Client: The target is a phasin family protein from a Gammaproteobacteria bacterium.

Target sequence: MFETVGRLNETNAQTFEKLTSVQMEIANLLFEGSTKQLQAWGNARDYSEILAAQSSLSEEYGRKFMDCAQQTLDVVTGARDAYTSLMEQNIEKATENFKRAAPTRAA

Starting minibinder: SSNFAAAMMEKFDEAVDKAIEEIKKIAEASGGPGSQAFAAFLEKKAKQAKKFMKTFLQFFEETEEILEELEEEEKKRKRN

A model of the two together, with the target as the first chain:
């Protein structure tokens, strides 16, 4: 019981660190992408050049944000898997304790 | 272009929401108050991250549309 709370706290701390890292990367990508847009807009001589740069940036940052979405999913599903595993261990321990208390009806 | 990224973002977000709902159920059933508070924190931060990424992708799409209109206008002036 207290062991489970302690392991959940460890899981929560690890999840917090991983999610914070992903969110910092998202913030970095927003800043980086905005800066590149301004540079491309300032360097272009006509709208065709701006559009080409914008399309390239859109594809690049679309991919980078999809990577961040995948990382967010990995972090959250990792936490879910850890929570599920700890719940399953608690059910196993409760089941074994019940069997010890009623050994004549073990199925 | 950015339509594919936006569509994939929605699918990832749905999967994240489902996983968070499972965490919340386990935290309510077997976790302490700290884990319940953490599950709420996860939900809030995931929604904030989604909002920022979706807004930025929408800004890219809208900007691209405006630039296409301006490029077409420029080409018309130069040809005719």

All structures and changes in binding discussed here are predictions, not measurements.

What does L67M do, in the binder's second helix?

Consultant: It is predicted to be damaging. L67 rests against the target's I50, L51 and Q54, and with methionine the complex can no longer be placed reliably. Branched leucine may suit this largely nonpolar patch better than a longer, more flexible chain. The starting design remains the running best.

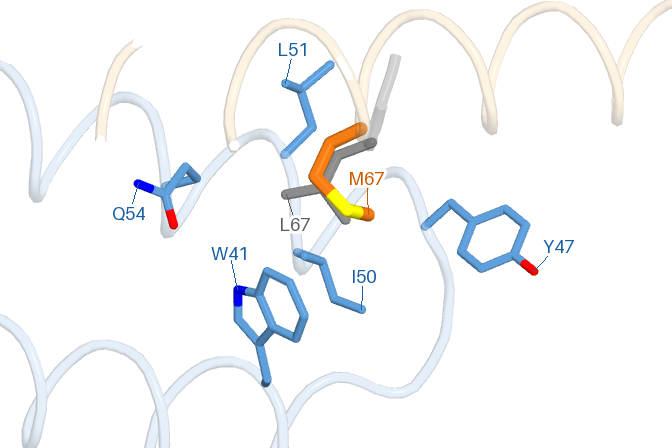
L67M beside target I50, L51 and Q54, with the old side chain gray, the new one orange and target residues blue. Here and below, any dashes link polar atoms that lie close in one sampled model; the text goes by what most predictions agree on, which may be fewer bonds.

Client: And G31P, in the loop between the binder's helices?

Consultant: Predicted affinity falls. G31 only grazes target L8, yet the proline mutant has no dependable binding arrangement. Glycine can adopt backbone angles that proline cannot, so the trouble may lie in the loop's shape.

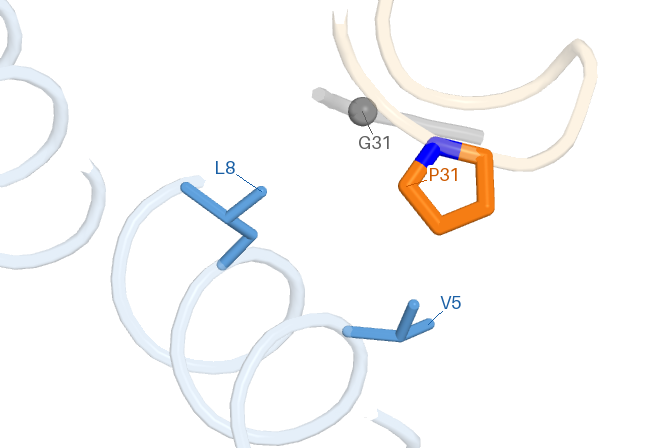
G31P overlaid on the earlier pose, near target V5 and L8.

Client: What about F56M, F60V, E68W and E74R together?

Consultant: That set is predicted to be severely damaging, and the pose becomes uncertain. Binder F56 had covered target L30, G33 and F65, while F60 lay against target Q37, L57, S58 and Y61. Binder E68 touched target L51, and E74 sat near the like-charged target D46. Any electrostatic relief from arginine fails to rescue the set. Losing two aromatic rings could be responsible, but the mutations aren't separated.

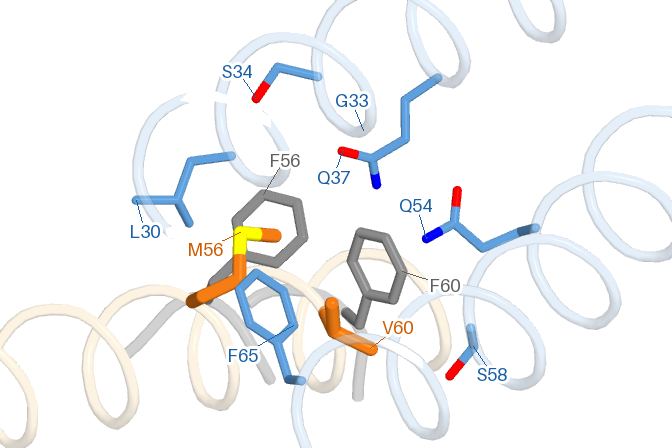
F56M and F60V overlaid on the earlier pose, with target L30, Q37, S58 and F65.

Client: How does F12Y with L70S fare?

Consultant: The pair is predicted to be tolerated, without displacing the running best. In the first helix, F12 contacts target M66, A69 and Q70; tyrosine keeps A69 and trades the others for T72. In the second, serine still touches target Y47, as leucine did. Both sites seem to accept a hydroxyl group.

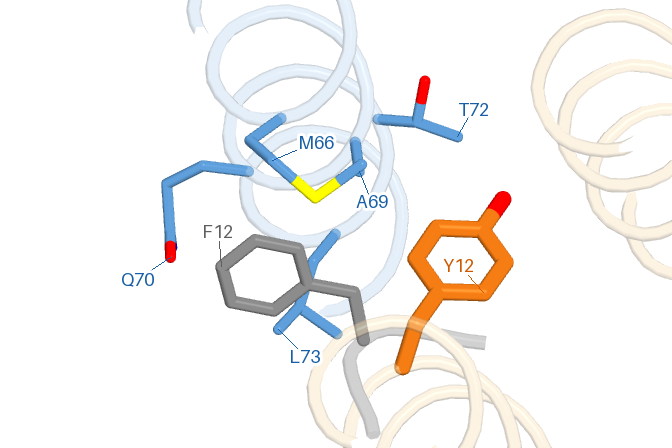
F12Y among target M66, A69, Q70 and T72.

Client: What happens with N3L, near the binder's N-terminus?

Consultant: Predicted affinity hardly moves. Neither asparagine nor leucine makes a lasting contact with the target, so the added hydrophobic surface apparently has no partner. N3 stays.

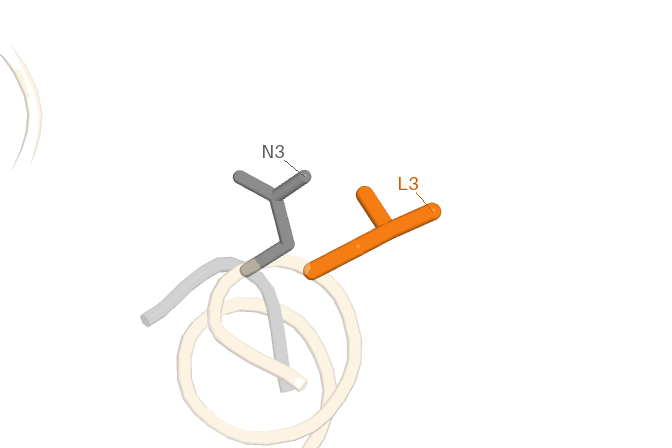
N3L, with no target residue close enough to draw.

Client: Suppose F38Y is combined with F56I?

Consultant: Predicted affinity falls sharply, and no trustworthy pose emerges. Binder F38 had nestled against target N12, T15 and F16, where an added hydroxyl might be hard to accommodate. Isoleucine at 56 replaces the broad ring that spanned target L30, G33 and F65. Either mutation, or both, could account for the loss.

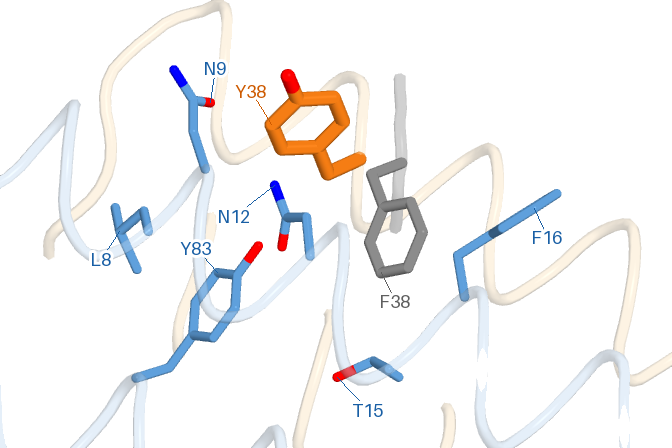
F38Y overlaid on the earlier pose, beside target N12, T15 and F16.

Client: What about F60L alone?

Consultant: It is predicted to be advantageous, and this mutant becomes the running best. Phenylalanine pressed on target Q37, L57, S58 and Y61, whereas leucine only brushes those residues and Q54. Meanwhile, binder F59 gains contact with target Q37. Lighter contact doesn't itself explain the gain, though a smaller side chain may let the helix settle more comfortably.

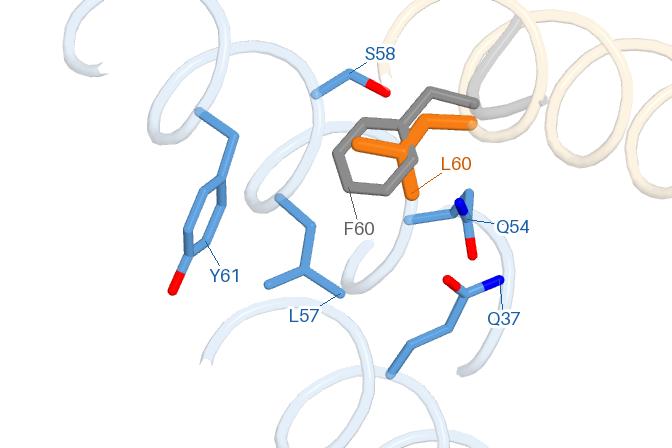
F60L with target Q37, Q54, L57, S58 and Y61.

Client: On that background, what do A5S, S35G, K45R and L60M do?

Consultant: Together they are predicted to be heavily damaging. Serine at 5 loses alanine's contact with target G62, and glycine at 35 barely reaches target Y83, which serine had leaned on. Arginine at 45 adds a hydrogen bond to target Q23 and touches L19, while methionine at 60 sits more firmly on target L57 and S58. Binder F59 loses target Q37. The added contacts evidently don't compensate, and no single culprit is isolated.

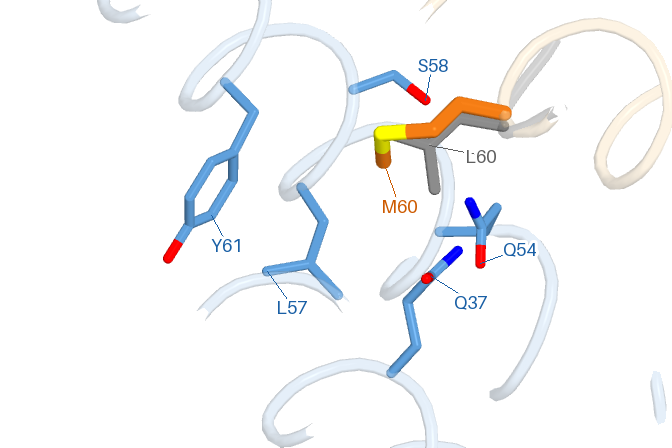
L60M beside target Q37, L57, S58 and Y61.

Client: And A27I with K45F?

Consultant: There is a large fall in predicted affinity, with the binder's placement left in doubt. A27, in the first helix, just skimmed target Y83. K45, in the second, lay against target Q23 and shared a hydrogen bond with it involving the backbone. Both replacements add hydrophobic bulk, which may crowd these sites.

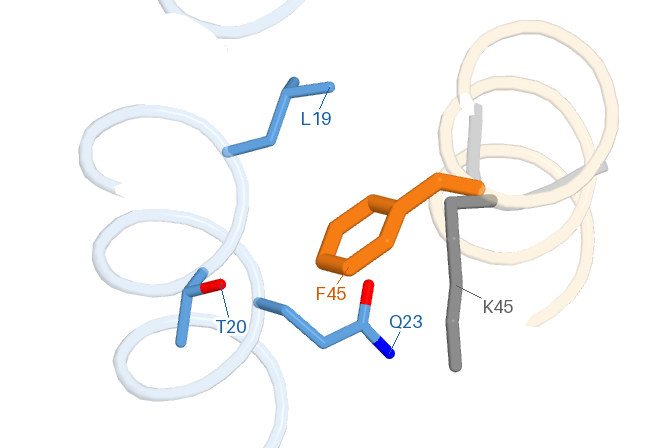
K45F near target L19, T20 and Q23.

Client: How about M9F and I20M, both in the first helix?

Consultant: They are predicted to be very damaging. Binder M9 fitted against target F65 and A69, and I20 against target V76; the mutant yields no convincing complex. Both sites stay hydrophobic, which suggests that shape matters here as well as nonpolar character.

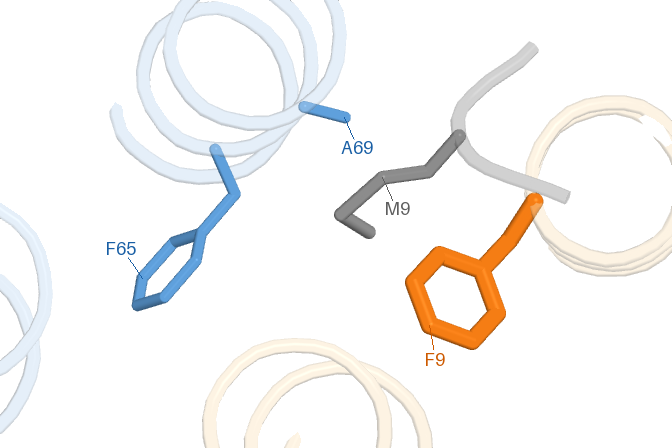
M9F next to target F65 and A69.

Client: What comes of I26L with K45A?

Consultant: Predicted affinity falls. Leucine keeps isoleucine's contacts with target Y83, T84 and M87. Alanine retains the backbone hydrogen bond to target Q23, but packs against target L19 instead. Binder A19 loses target R80, while E64 gains target L51. These modest exchanges don't clearly explain the decline.

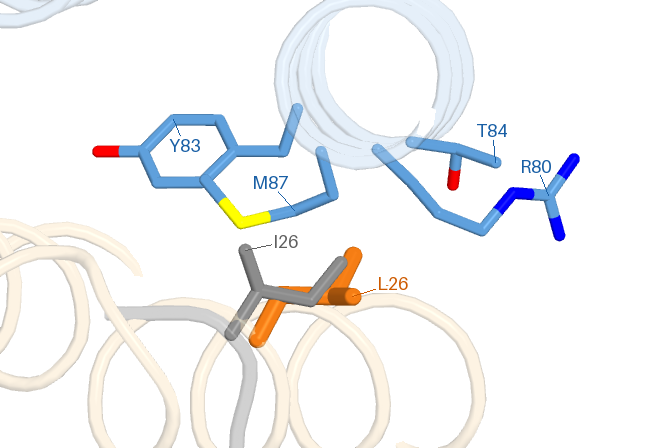
I26L with target R80, Y83, T84 and M87.

Client: What does F38L do by itself?

Consultant: It is predicted to be strongly damaging. Without the ring against target N12, T15 and F16, the binding geometry becomes unreliable. This single mutation shows the position's sensitivity: leucine is hydrophobic too, but probably cannot reproduce phenylalanine's flat packing surface.

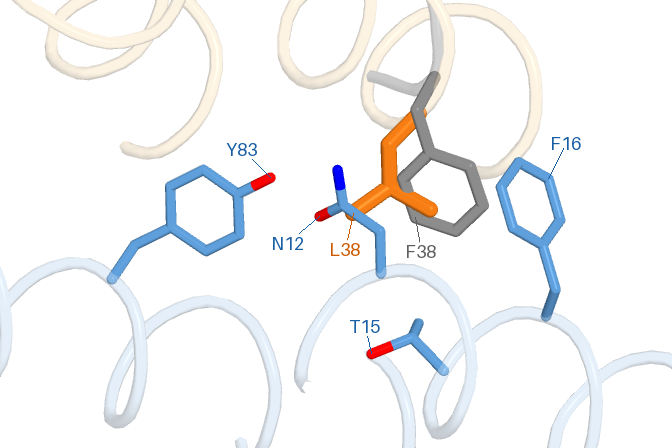
F38L beside target N12, T15, F16 and Y83.

Client: And A19E together with F59H?

Consultant: Predicted affinity rises, and both mutations enter the running best. Binder A19 had simply touched target R80. Glutamate forms a salt bridge with it and also lies along target V76 and T77, although binder E22 gives up its own bridge to R80. Histidine at 59 keeps phenylalanine's packing on target Q37 and adds a hydrogen bond. Each offers a polar target residue a complementary partner, which may explain the gain, but their shares are unknown.

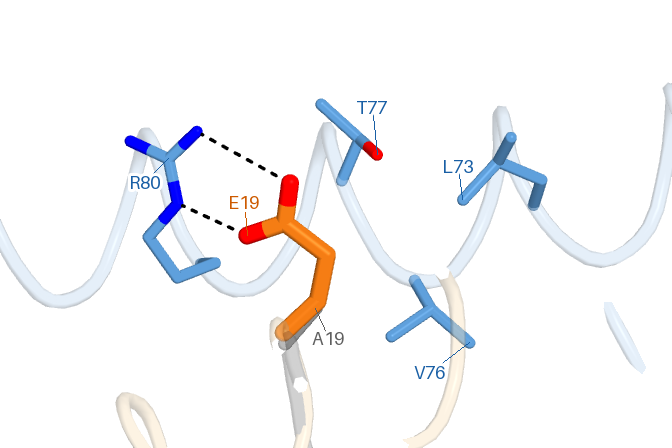
A19E with target L73, V76, T77 and R80.

Client: What is the effect of F56A?

Consultant: Predicted affinity drops steeply. In the running best, F56 spans target L30, G33, Y61 and F65; alanine reaches only F65. Farther off, binder F4 and A5 lose target M66 and G62, respectively, though some new contacts form. The ring probably fills the space over the target's small G33 and helps seat the whole binder.

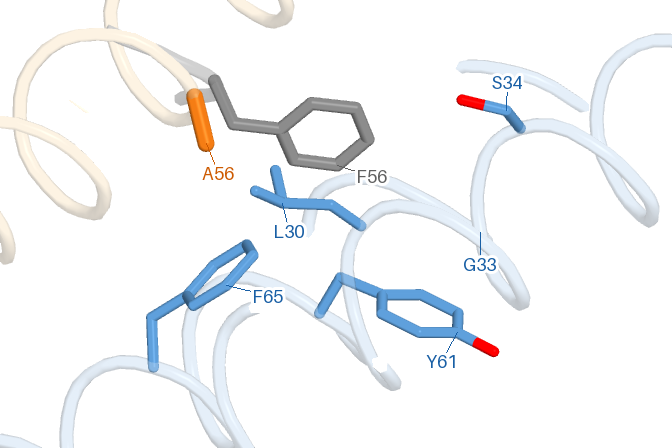
F56A among target L30, G33, Y61 and F65.

Client: What about I26L and K45A again, now with F41Y and F52A?

Consultant: This combination is predicted to be advantageous and becomes the running best. Leucine at 26 keeps target Y83 but lets go of T84 and M87, and binder S30 picks up M87. Tyrosine at 41 preserves packing on target F16. Alanine at 45 loses the hydrogen bond to target Q23, and alanine at 52 replaces a ring that scarcely met target I26 and L30. Binder E19 gains a hydrogen bond to target T77.

I26L with K45A was unfavorable earlier, so context seems to matter. The difference could come from F41Y, F52A or the A19E and F59H now present.

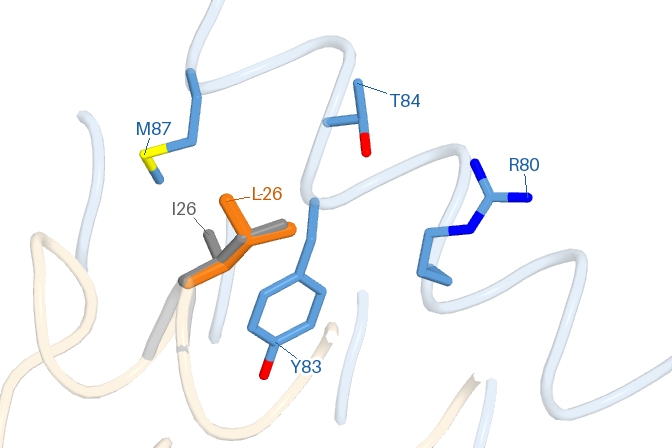
I26L alongside target R80, Y83, T84 and M87.

Client: How do M9F, V16I, F38V and T63S fare?

Consultant: They are predicted to be highly damaging. Phenylalanine at 9 still contacts target F65, M66 and A69, and isoleucine at 16 keeps target T72 and L73. Serine at 63 exchanges target Q54 for W41. Valine at 38 holds on to target N12 but loses T15 and F16. Given F38L, that missing ring is a likely contributor, though the others may matter too.

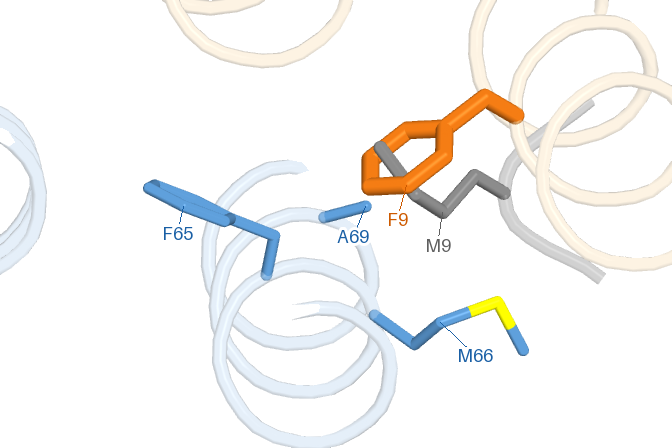
M9F against target F65, M66 and A69.

Client: And F12T on its own?

Consultant: It is predicted to be tolerated. Threonine keeps phenylalanine's contact with target A69 and swaps Q70 for L73, while binder M9 loses target A69. Along with the earlier tyrosine mutant, this suggests that position 12 accepts varied sizes and some polarity. The running best keeps F12.

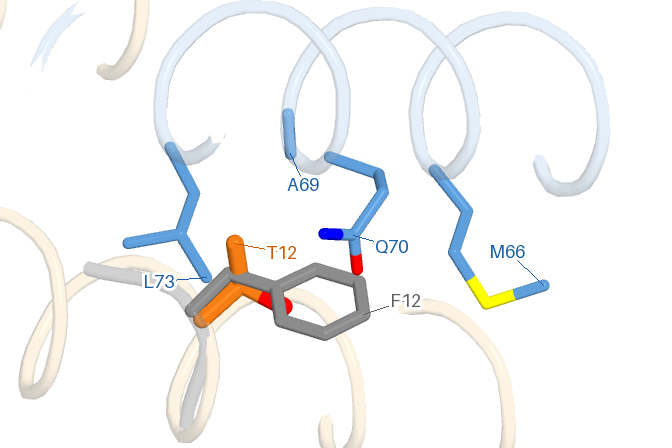
F12T with target M66, A69, Q70 and L73.

Client: What do E19D, G31S, L57H and L67W do as a group?

Consultant: Predicted affinity falls a long way. Aspartate at 19 preserves the salt bridge to target R80 and the hydrogen bond to T77, and serine at 31 remains peripheral, near target L8. Binder L57 had packed against target Y61, G62 and F65, but histidine makes no stable contact. Tryptophan at 67 keeps target I50 while shifting from L51 and Q54 to W41 and Y47. Disturbing the two leucine sites is a plausible cause, though neither is isolated here.

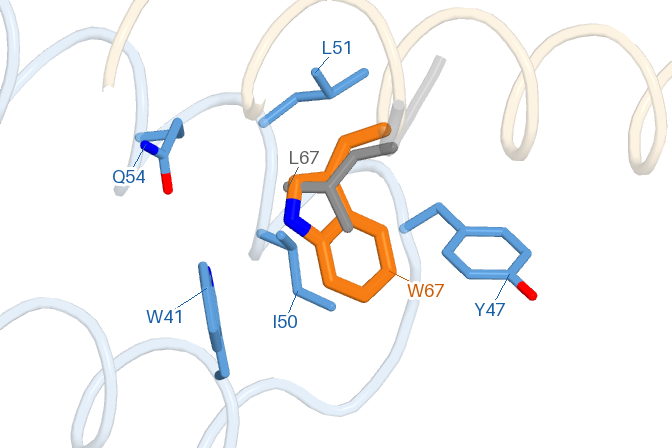
L67W among target W41, Y47, I50, L51 and Q54.

Client: What about M9L?

Consultant: It is predicted to be tolerated, with no clear gain. Methionine reaches target F65, M66 and A69, whereas leucine retains only F65, and binder E19 loses its hydrogen bond to target T77. Those contacts appear dispensable in this setting. The running best is unchanged.

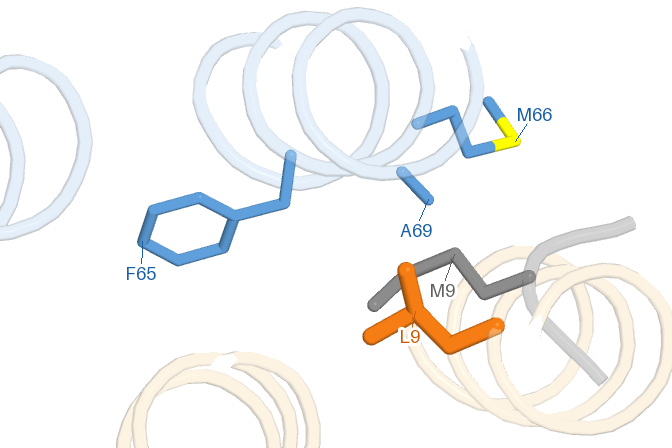
M9L beside target F65, M66 and A69.

Client: Which design comes out best overall?

Consultant: The one carrying A19E, I26L, F41Y, K45A, F52A, F59H and F60L. Its predicted affinity is far above the starting design's, and its interface is modelled with confidence.

Final sequence: SSNFAAAMMEKFDEAVDKEIEEIKKLAEASGGPGSQAFAAYLEKAAKQAKKAMKTFLQHLEETEEILEELEEEEKKRKRN

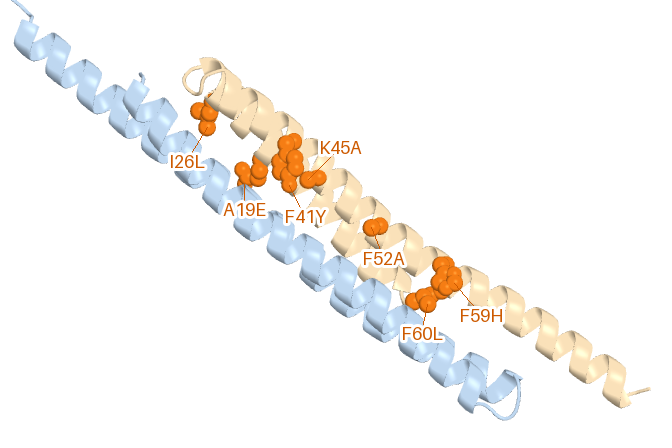
The whole final complex, with the target pale blue, the binder pale orange and side chains that differ from the start as orange spheres.

Client: So what does this target want from a binder?

Consultant: The predictions favor two helices presenting well-fitted hydrophobic side chains. The clearest anchors are binder F38, against target N12, T15 and F16, and binder F56, against target L30, G33 and F65. Leucine is preferred at binder 60, near target Q37, and at 67, on target I50 and L51. Binder L57, on target Y61 and F65, also looks worth keeping, on less direct evidence.

Polar partners are favored as a pair: glutamate at binder 19 for target R80 and T77, and histidine at 59 for target Q37. Binder L26, Y41, A45 and A52 are supported only as a set. Binder positions 3, 12 and 70 appear forgiving, and 9 accepts methionine or leucine.

The predictions argue against shrinking either aromatic anchor, against methionine at 67 and against proline at loop position 31. Added bulk at binder 9, 27 or 45 is also suspect, although it appears only alongside other mutations.